Substitutions in a minibinder against a DUF433 domain-containing protein

Our target is a DUF433 domain-containing protein from Cyanobacteriota, possibly a single domain of it: MTMKELEKKLLALTPSEKSQAIQLLVESLSNTWQGIEKTQGVCGGDARIAKTRIPIWSLVNYRIMGANDVRILQEFPHLSAADLANAWAYAEAHPEEIQAAIARNEEP

Our starting minibinder has 74 residues: SDPYKPAAFRMMGALAIARAVRLGARDIEEDALRLVRKDFRAFGYDPDDEEDGEDLRRLEASVRRGVARLEALR

Structure prediction before any mutation:
């Protein structure tokens, strides 16, 4: 299938179909969660705050140690409150993934 | 350079020491160093890169100092 054929098919989609196709393509290229990315070769492919090398699992670990949002934002002045909120939303929706990542990074 | 490095390295060091203690390590320093090296790679830094390698050695030194302070309190 050529790119011209693909373009024609994509433009013929209904608004609902276009929305679904966009979501599918975003999932295929990266994690679809707001402000969260997964990229092969970056953080071992683990979910991270977009445009950073800060894996979500590490922030969850830090919270378990007793760090709260205020402390984290003070320590990471380049992070926004929205970045951190997105990280927590991701972790809450993917608890098994995050716990598995924590476990992998604690093994010898 | 990564503007998140100073905070990320402080977090890595604190996590490594706390984790080594929680796991009941016989040699807290040895285990904390192992964990921080693992996290360094997991965050996507390369120990074999000249700049990142220098950062890792500084981070390891910070972990050793942190363990020494912890053990002095016992």
């Amino acid at each position: 299938m050529t790119m011209k054929e693909l373009e024609k098919k994509l433009l013929a989609l209904t608004p609902s179909e276009k929305s679904q196709a966009i979501q599918l393509l975003v999932e295929s290229l990266s994690n679809t969660w707001q402000g969260i990315e997964k990229t092969q070769g970056v953080c071992g492919g683990d979910a991270r705050i977009a445009k950073t090398r800060i894996p979500i699992w590490s922030l969850v670990n830090y919270r378990i140690m007793g760090a709260n949002d205020v402390r984290i934002l003070q320590e990471f002045p380049h992070l926004s409150a929205a970045d951190l909120a997105n990280a927590w939303a991701y972790a809450e929706a993917h608890p098994e993934e995050i716990q598995a990542a924590i476990a992998r990074n604690e093994e010898p | 350079s990564d503007p998140y490095k100073p905070a990320a390295f402080r977090m890595m060091g604190a996590l490594a020491i706390a984790r080594a203690v929680r796991l009941g390590a016989r040699d807290i320093e040895e285990d904390a160093l192992r964990l921080v090296r693992k996290d360094f790679r997991a965050f996507g830094y390369d120990p074999d890169d000249e700049e990142d390698g220098e950062d890792l050695r500084r981070l390891e030194a910070s972990v050793r100092r942190g363990v020494a302070r912890l053990e002095a309190l016992r």

Every structure and every change in binding here comes from prediction, with none measured.

1. Variant G44->D has a lower predicted affinity for the target than the template, our best design so far, which for now is the starting sequence. The substitution gives a flexible loop glycine of the binder a negatively charged side chain. Neither version can be placed reliably on the target, so we have no contacts to explain the drop.

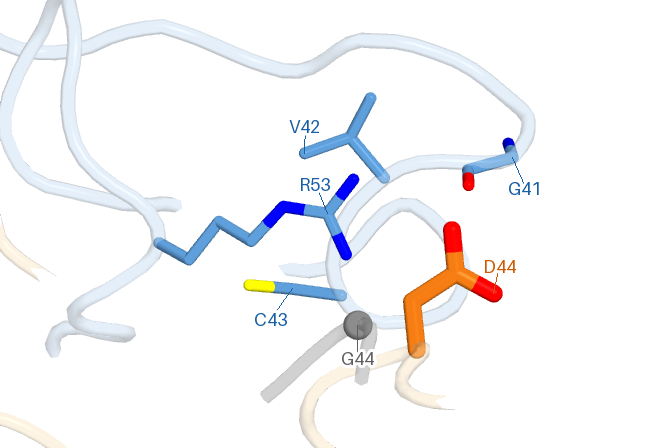
Binder substitution G44->D near target G41, V42, C43 and R53, with the old side chain in gray, the new one in orange and target residues in blue. The close-ups each come from a single predicted structure, whose polar contacts are dashed; some don't hold up in repeat predictions, and the text doesn't count them.

2. Predicted affinity following Y4->I turns out lower. In the binder's first helix, a smaller, branched hydrocarbon replaces an aromatic ring and its hydroxyl. The ring may offer something that isoleucine cannot, but the docking is too uncertain in both designs to say what.

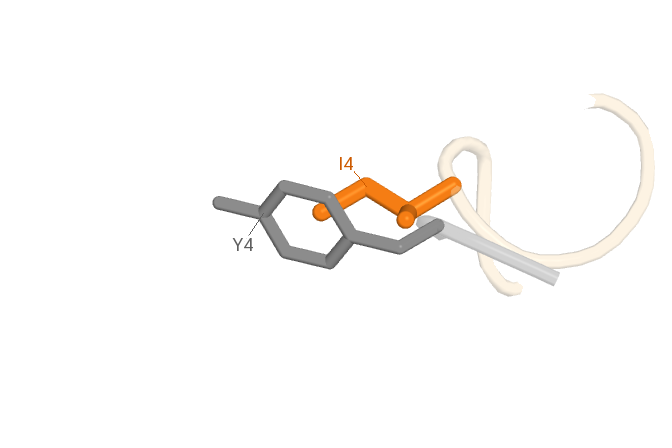
Y4->I, with the old binder laid onto the new pose and no target residue near enough to draw.

3. Under P3->Q, the binder's computed affinity moves downward. Proline restrains the backbone in the loop just before the first helix, whereas glutamine is flexible and polar. Losing that restraint could matter, although we have no dependable pose to check the idea against.

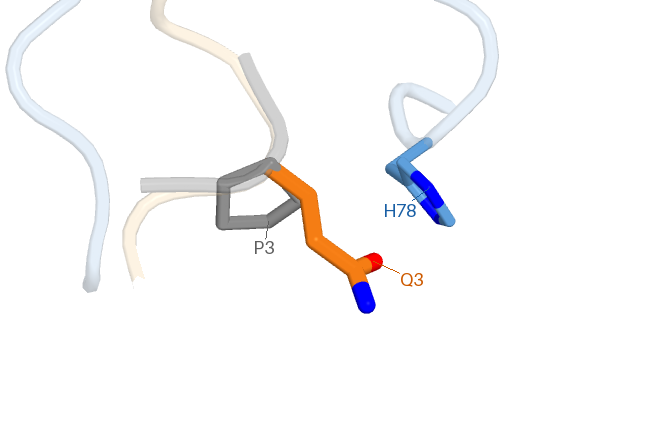
P3->Q on the binder, shown with target H78.

4. Should the binder carry P3->D, its affinity is expected to fall. Its position on the target again stays unresolved. A neutral and an acidic replacement have now both done worse, which suggests that the cost lies in giving up the proline.

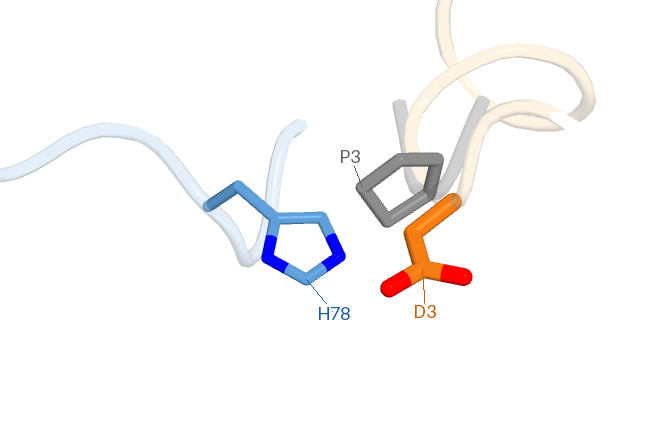
P3->D on the binder, shown with target H78.

5. A14->I is a predicted loss for binding. It adds hydrophobic bulk to the binder's first helix, at the price of a residue that favors helices particularly well. No clear binding mode emerges, so the cause remains open.

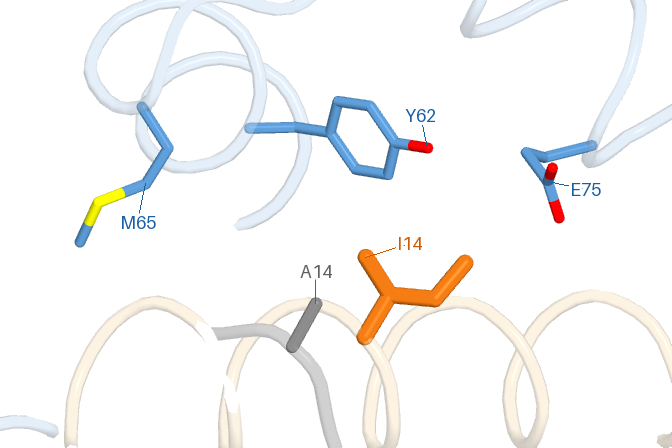
A14->I beside target Y62, M65 and E75.

6. Variant A42->I has a modelled affinity similar to the template's. This is the same chemical exchange, now in the binder's second helix, and the docking is still uncertain. With nothing to show for the larger side chain, the template keeps its alanine.

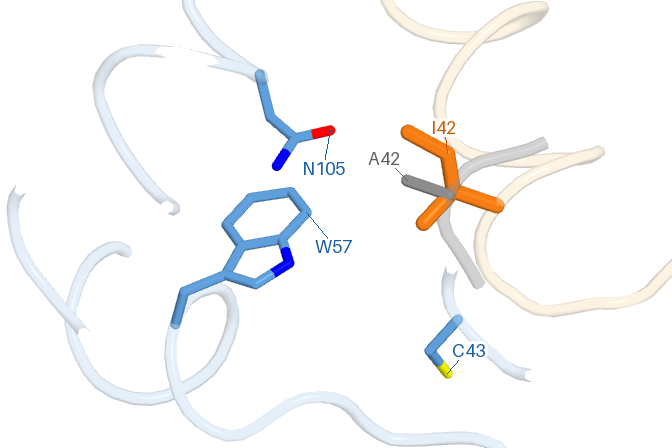
A42->I with target C43, W57 and N105.

7. Computed affinity following F43->K turns out lower. An aromatic residue in the binder's second helix gives way to a flexible, positively charged one. Without a trustworthy complex for either design, we cannot separate losing the ring from adding the charge.

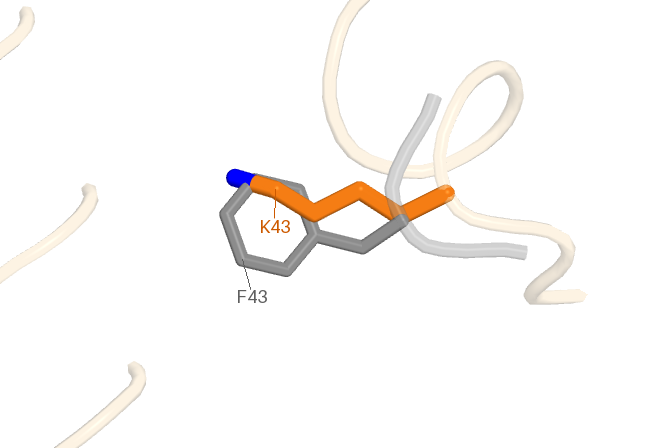
F43->K, with the old binder superimposed on the new pose and no target residue within drawing range.

8. Under G44->P, predicted affinity moves downward. Proline sharply limits the shapes this binder loop can take, and it lacks the backbone NH with which glycine can donate a hydrogen bond. Either could be costly, but neither design settles convincingly on the target.

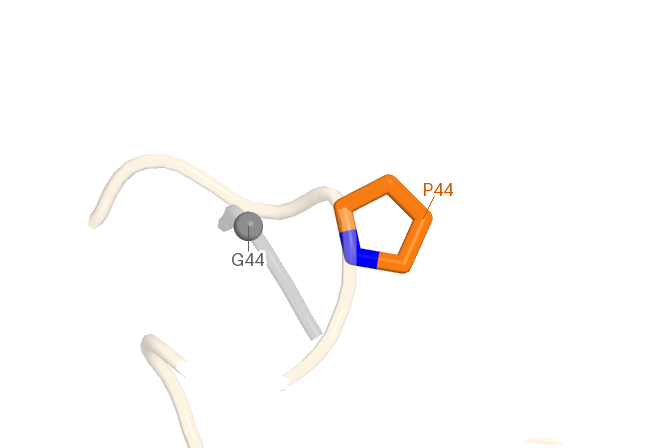
G44->P, with the old binder laid onto the new pose and no target residue close enough to show.

9. Should the binder carry D52->G, we expect its affinity to fall. The substitution removes a negative charge from the binder's third helix and inserts a residue that tends to loosen helices. An effect on the fold is plausible, though there are no reliable contacts to interpret.

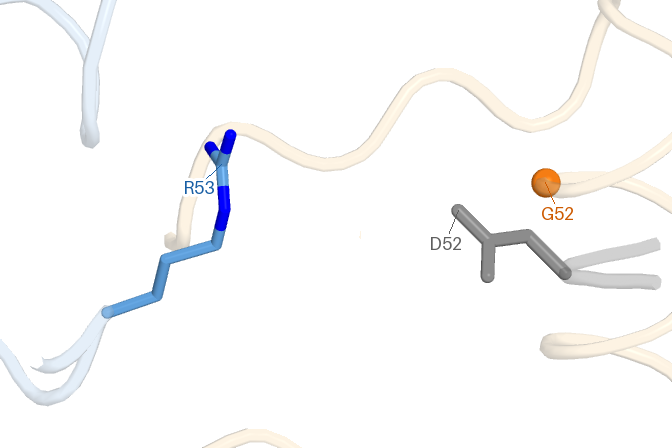
D52->G on the binder, shown with target R53.

10. L35->N is a computed loss for binding. A polar amide replaces a hydrophobic side chain in the binder's second helix, perhaps removing useful packing surface. The pose is undetermined before and after, and our template is still the starting sequence.

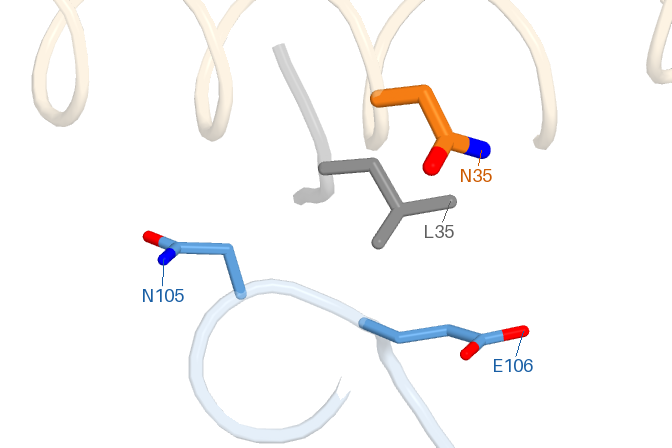
L35->N next to target N105 and E106.

11. Variant A8->I has a higher predicted affinity than the template. With alanine at this site in its first helix, the binder has no well-defined placement; with isoleucine it has one, and the new side chain rests against target I54. The likely reason is that isoleucine reaches a hydrophobic surface that a methyl group is too short to cover. We carry A8->I forward.

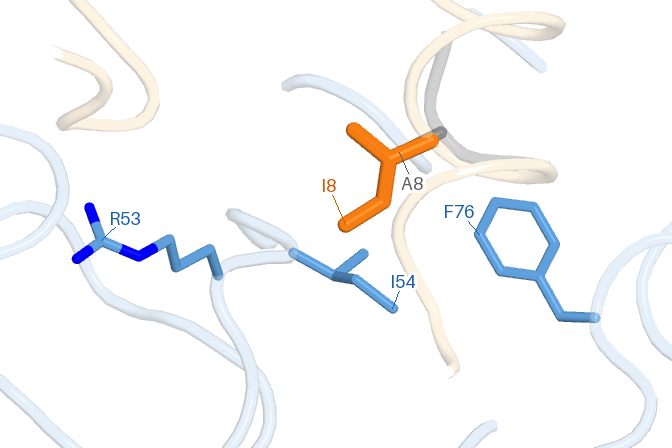
A8->I among target R53, I54 and F76.

12. Modelled affinity following G44->D, now made on the new template, turns out far lower. Binder G44 makes a hydrogen bond from its backbone to target R53, and with aspartate there the whole binder loses its defined pose. In this sequence context, the loop seems unable to accommodate the added side chain or its charge. The template keeps glycine.

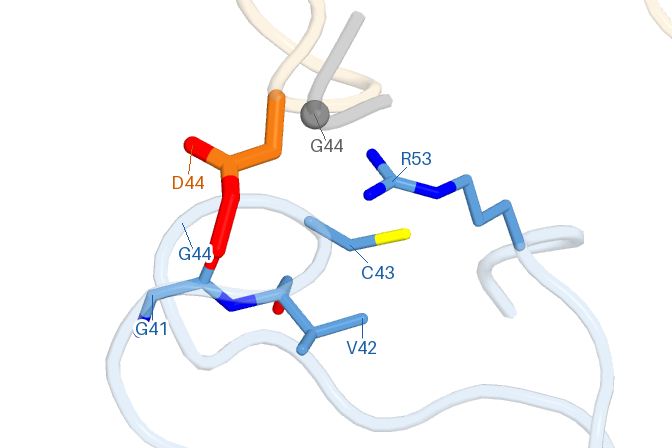
Binder G44->D with target G41, V42, C43, G44 and R53.

13. Under A7->G, the binder's predicted affinity moves upward. Binder A7, in the first helix, lies against target F76, whereas glycine only grazes target E75 and F76. Its neighbors gain contacts: binder I8 now meets target F76, and binder R10 meets target E75. In exchange, binder Y4 and R19 lose their hydrogen bonds to the backbones of target H78 and N105, respectively, and binder R34 leaves target P108. Removing the methyl group may let the helix seat itself well enough to outweigh those losses. A7->G joins A8->I in the template.

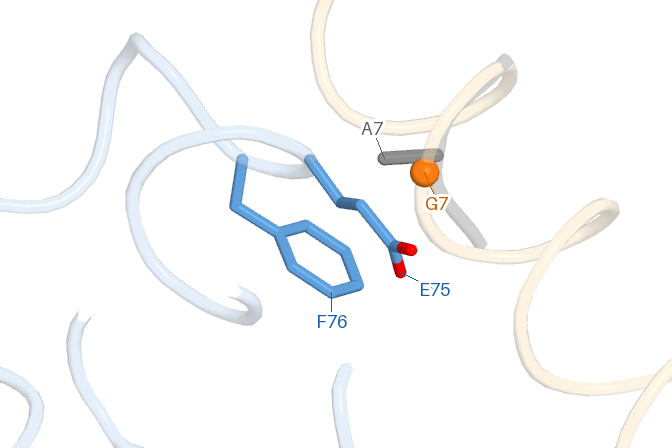
A7->G beside target E75 and F76.

14. Should the binder carry F43->R, its affinity is predicted to rise. The phenylalanine sits against target P55, W57 and S58. Arginine keeps the P55 contact, adds one with target C43 and donates a hydrogen bond to the backbone of target R53. Next door, binder A42 gains backbone-to-backbone hydrogen bonds with target C43 and G44. Binder L15 also reaches target S58, while binder K38 loses touch with target N105. Arginine plausibly suits this site because its long stem can pack while its tip binds an exposed carbonyl. Lysine does worse here in design 7, on a different template, so we cannot assume that any positive charge would serve. F43->R is carried forward.

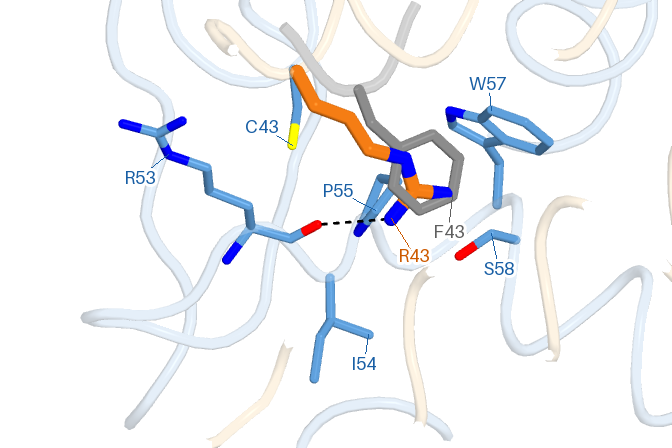
F43->R with target C43, R53, P55, W57 and S58.

15. Y4->D is a large predicted loss for binding. Binder Y4 spreads across target T52, I54, H78 and L79. Aspartate touches target F76 and H78 and hydrogen-bonds to the H78 backbone, but gives up the rest of that patch. Binder I8 also loses target R53, and binder M11 loses target L59. There are gains: salt bridges from binder R10 to target E75 and from binder R19 to target E106, and a contact between binder L23 and target P108. They apparently cannot pay for replacing a broad ring with a small charged group on a largely nonpolar surface. Isoleucine's poorer showing in design 2 also fits a preference for tyrosine, which stays.

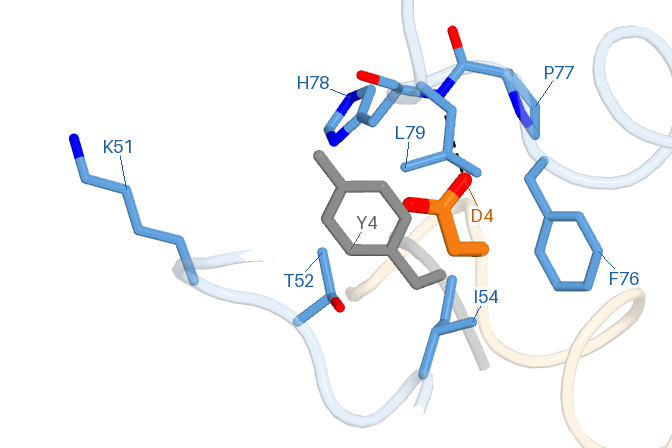
Y4->D among target T52, I54, F76, H78 and L79.

16. Variant G44->D, made on the template carrying A7->G/A8->I/F43->R, has a higher computed affinity. The binder's backbone hydrogen bond to target R53 survives. The aspartate also nestles against target G41 and V42 and hydrogen-bonds to the backbone of target V42, C43 and G44, and a run of backbone NH groups is a classic site for a carboxylate. Elsewhere, binder R10 and R19 form salt bridges with target E75 and E106, respectively, and binder L23 meets target P108. Binder M11 loses target S58, binder L15 loses target M65, and binder R22 gives up its salt bridge to target E106.

This is the very substitution that does worse in designs 1 and 12. Since design 12, the template has acquired A7->G/F43->R. The neighboring arginine may position the loop or offset the new charge, but no design separates its role from that of binder G7. G44->D now enters the template.

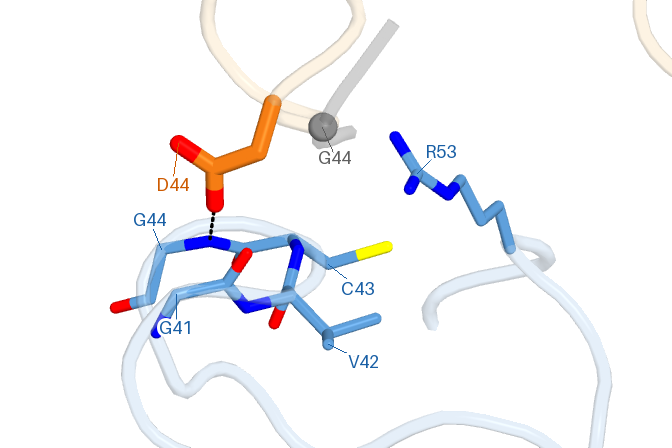
Binder G44->D alongside target G41, V42, C43, G44 and R53.

17. Predicted affinity following A42->K turns out far lower. Lysine retains alanine's backbone-to-backbone hydrogen bond with target G44 and adds a contact with target N105, while binder M11 and L15 regain target S58 and M65, respectively. Further back along the second helix, however, binder D31 comes away from target P108 and binder L35 from target E107. The long, charged side chain may shift this helix against the target's C-terminal end, although the contacts hardly account for so large a drop. We keep alanine.

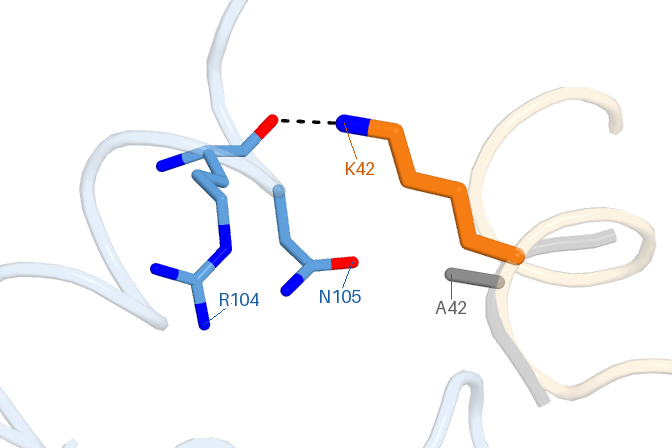
A42->K near target R104 and N105.

18. Under D31->E, modelled affinity moves sharply downward. Binder D31, in the second helix, touches target P108; with glutamate, the binder can no longer be placed with confidence. The charge is unchanged and the side chain is only one methylene longer, so reach or local geometry may be at issue. The original contact alone does not explain such sensitivity, and the template stays as it is.

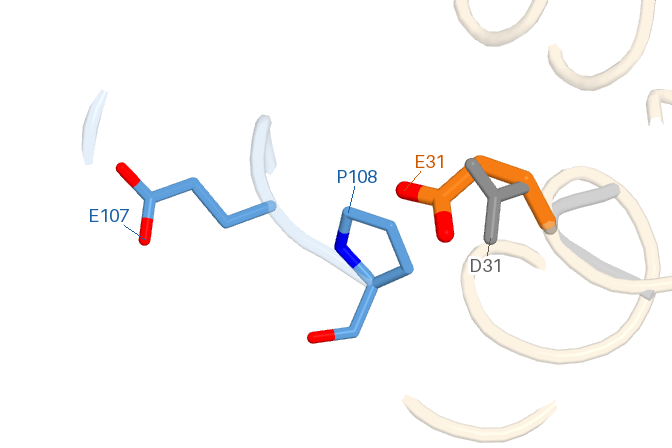
D31->E with target E107 and P108, the variant laid onto the earlier design's pose.

19. Should the binder carry I8->F, its affinity is expected to fall steeply. By now binder I8 fits against target R53, I54 and F76, and phenylalanine leaves the complex without a reliable arrangement. Taken with design 11, this suggests a site selective for size and shape: alanine seems too small, and a rigid aromatic ring too bulky. Isoleucine stays.

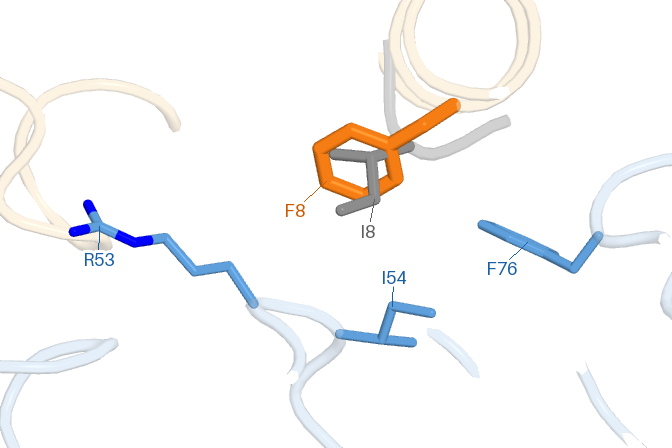
I8->F with target R53, I54 and F76, the variant superimposed on the earlier design's pose.

The best design overall is design 16, which carries A7->G/A8->I/F43->R/G44->D. It has a confidently modelled interface and is predicted to bind far better than the starting minibinder.

Here is its sequence: SDPYKPGIFRMMGALAIARAVRLGARDIEEDALRLVRKDFRARDYDPDDEEDGEDLRRLEASVRRGVARLEALR

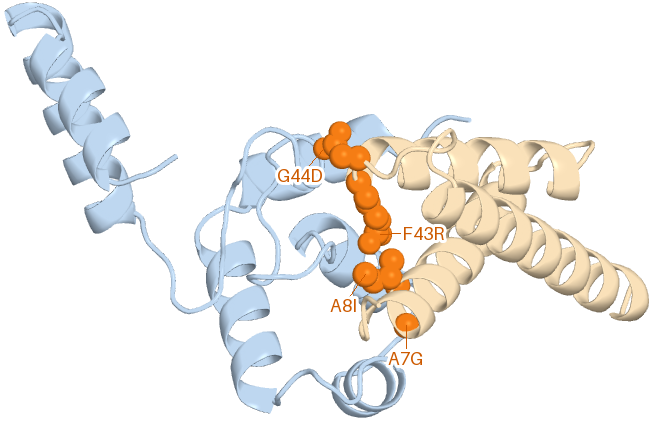
The whole final complex, with the target in pale blue, the binder in pale orange and the side chains that differ from the start as orange spheres.

So what does this target want from a binder? The predictions favor, first, closely fitted hydrophobic side chains on the first helix. Binder position 4 calls for a broad ring such as tyrosine, covering target T52, I54, H78 and L79. Position 8 suits a medium-sized, branched isoleucine against target I54 and F76, with glycine at position 7 apparently making room. Binder M11, L15 and A18 extend the packing along the target helix that bears Y62 and M65, though none of them is varied here.

Second, the predictions favor hydrogen bonds to the target's loop backbone, made from the end of the binder's second helix and the loop that follows. Binder A42 pairs its backbone with target G44, and arginine at position 43 engages target C43, R53 and S58. Aspartate at position 44 binds the backbone of target V42 through G44, but it helps only on the template that already has G7 and R43 as well as I8.

Around these regions, the favored model pairs binder R10 and R19 with the acidic target residues E75 and E106, and sets binder L23, D31, R34, L35 and K38 against the target's C-terminal end. On the binder, the predictions argue most strongly against aspartate at position 4, phenylalanine at 8, glutamate at 31 and lysine at 42, and against introducing aspartate at 44 without the sequence context that supports it.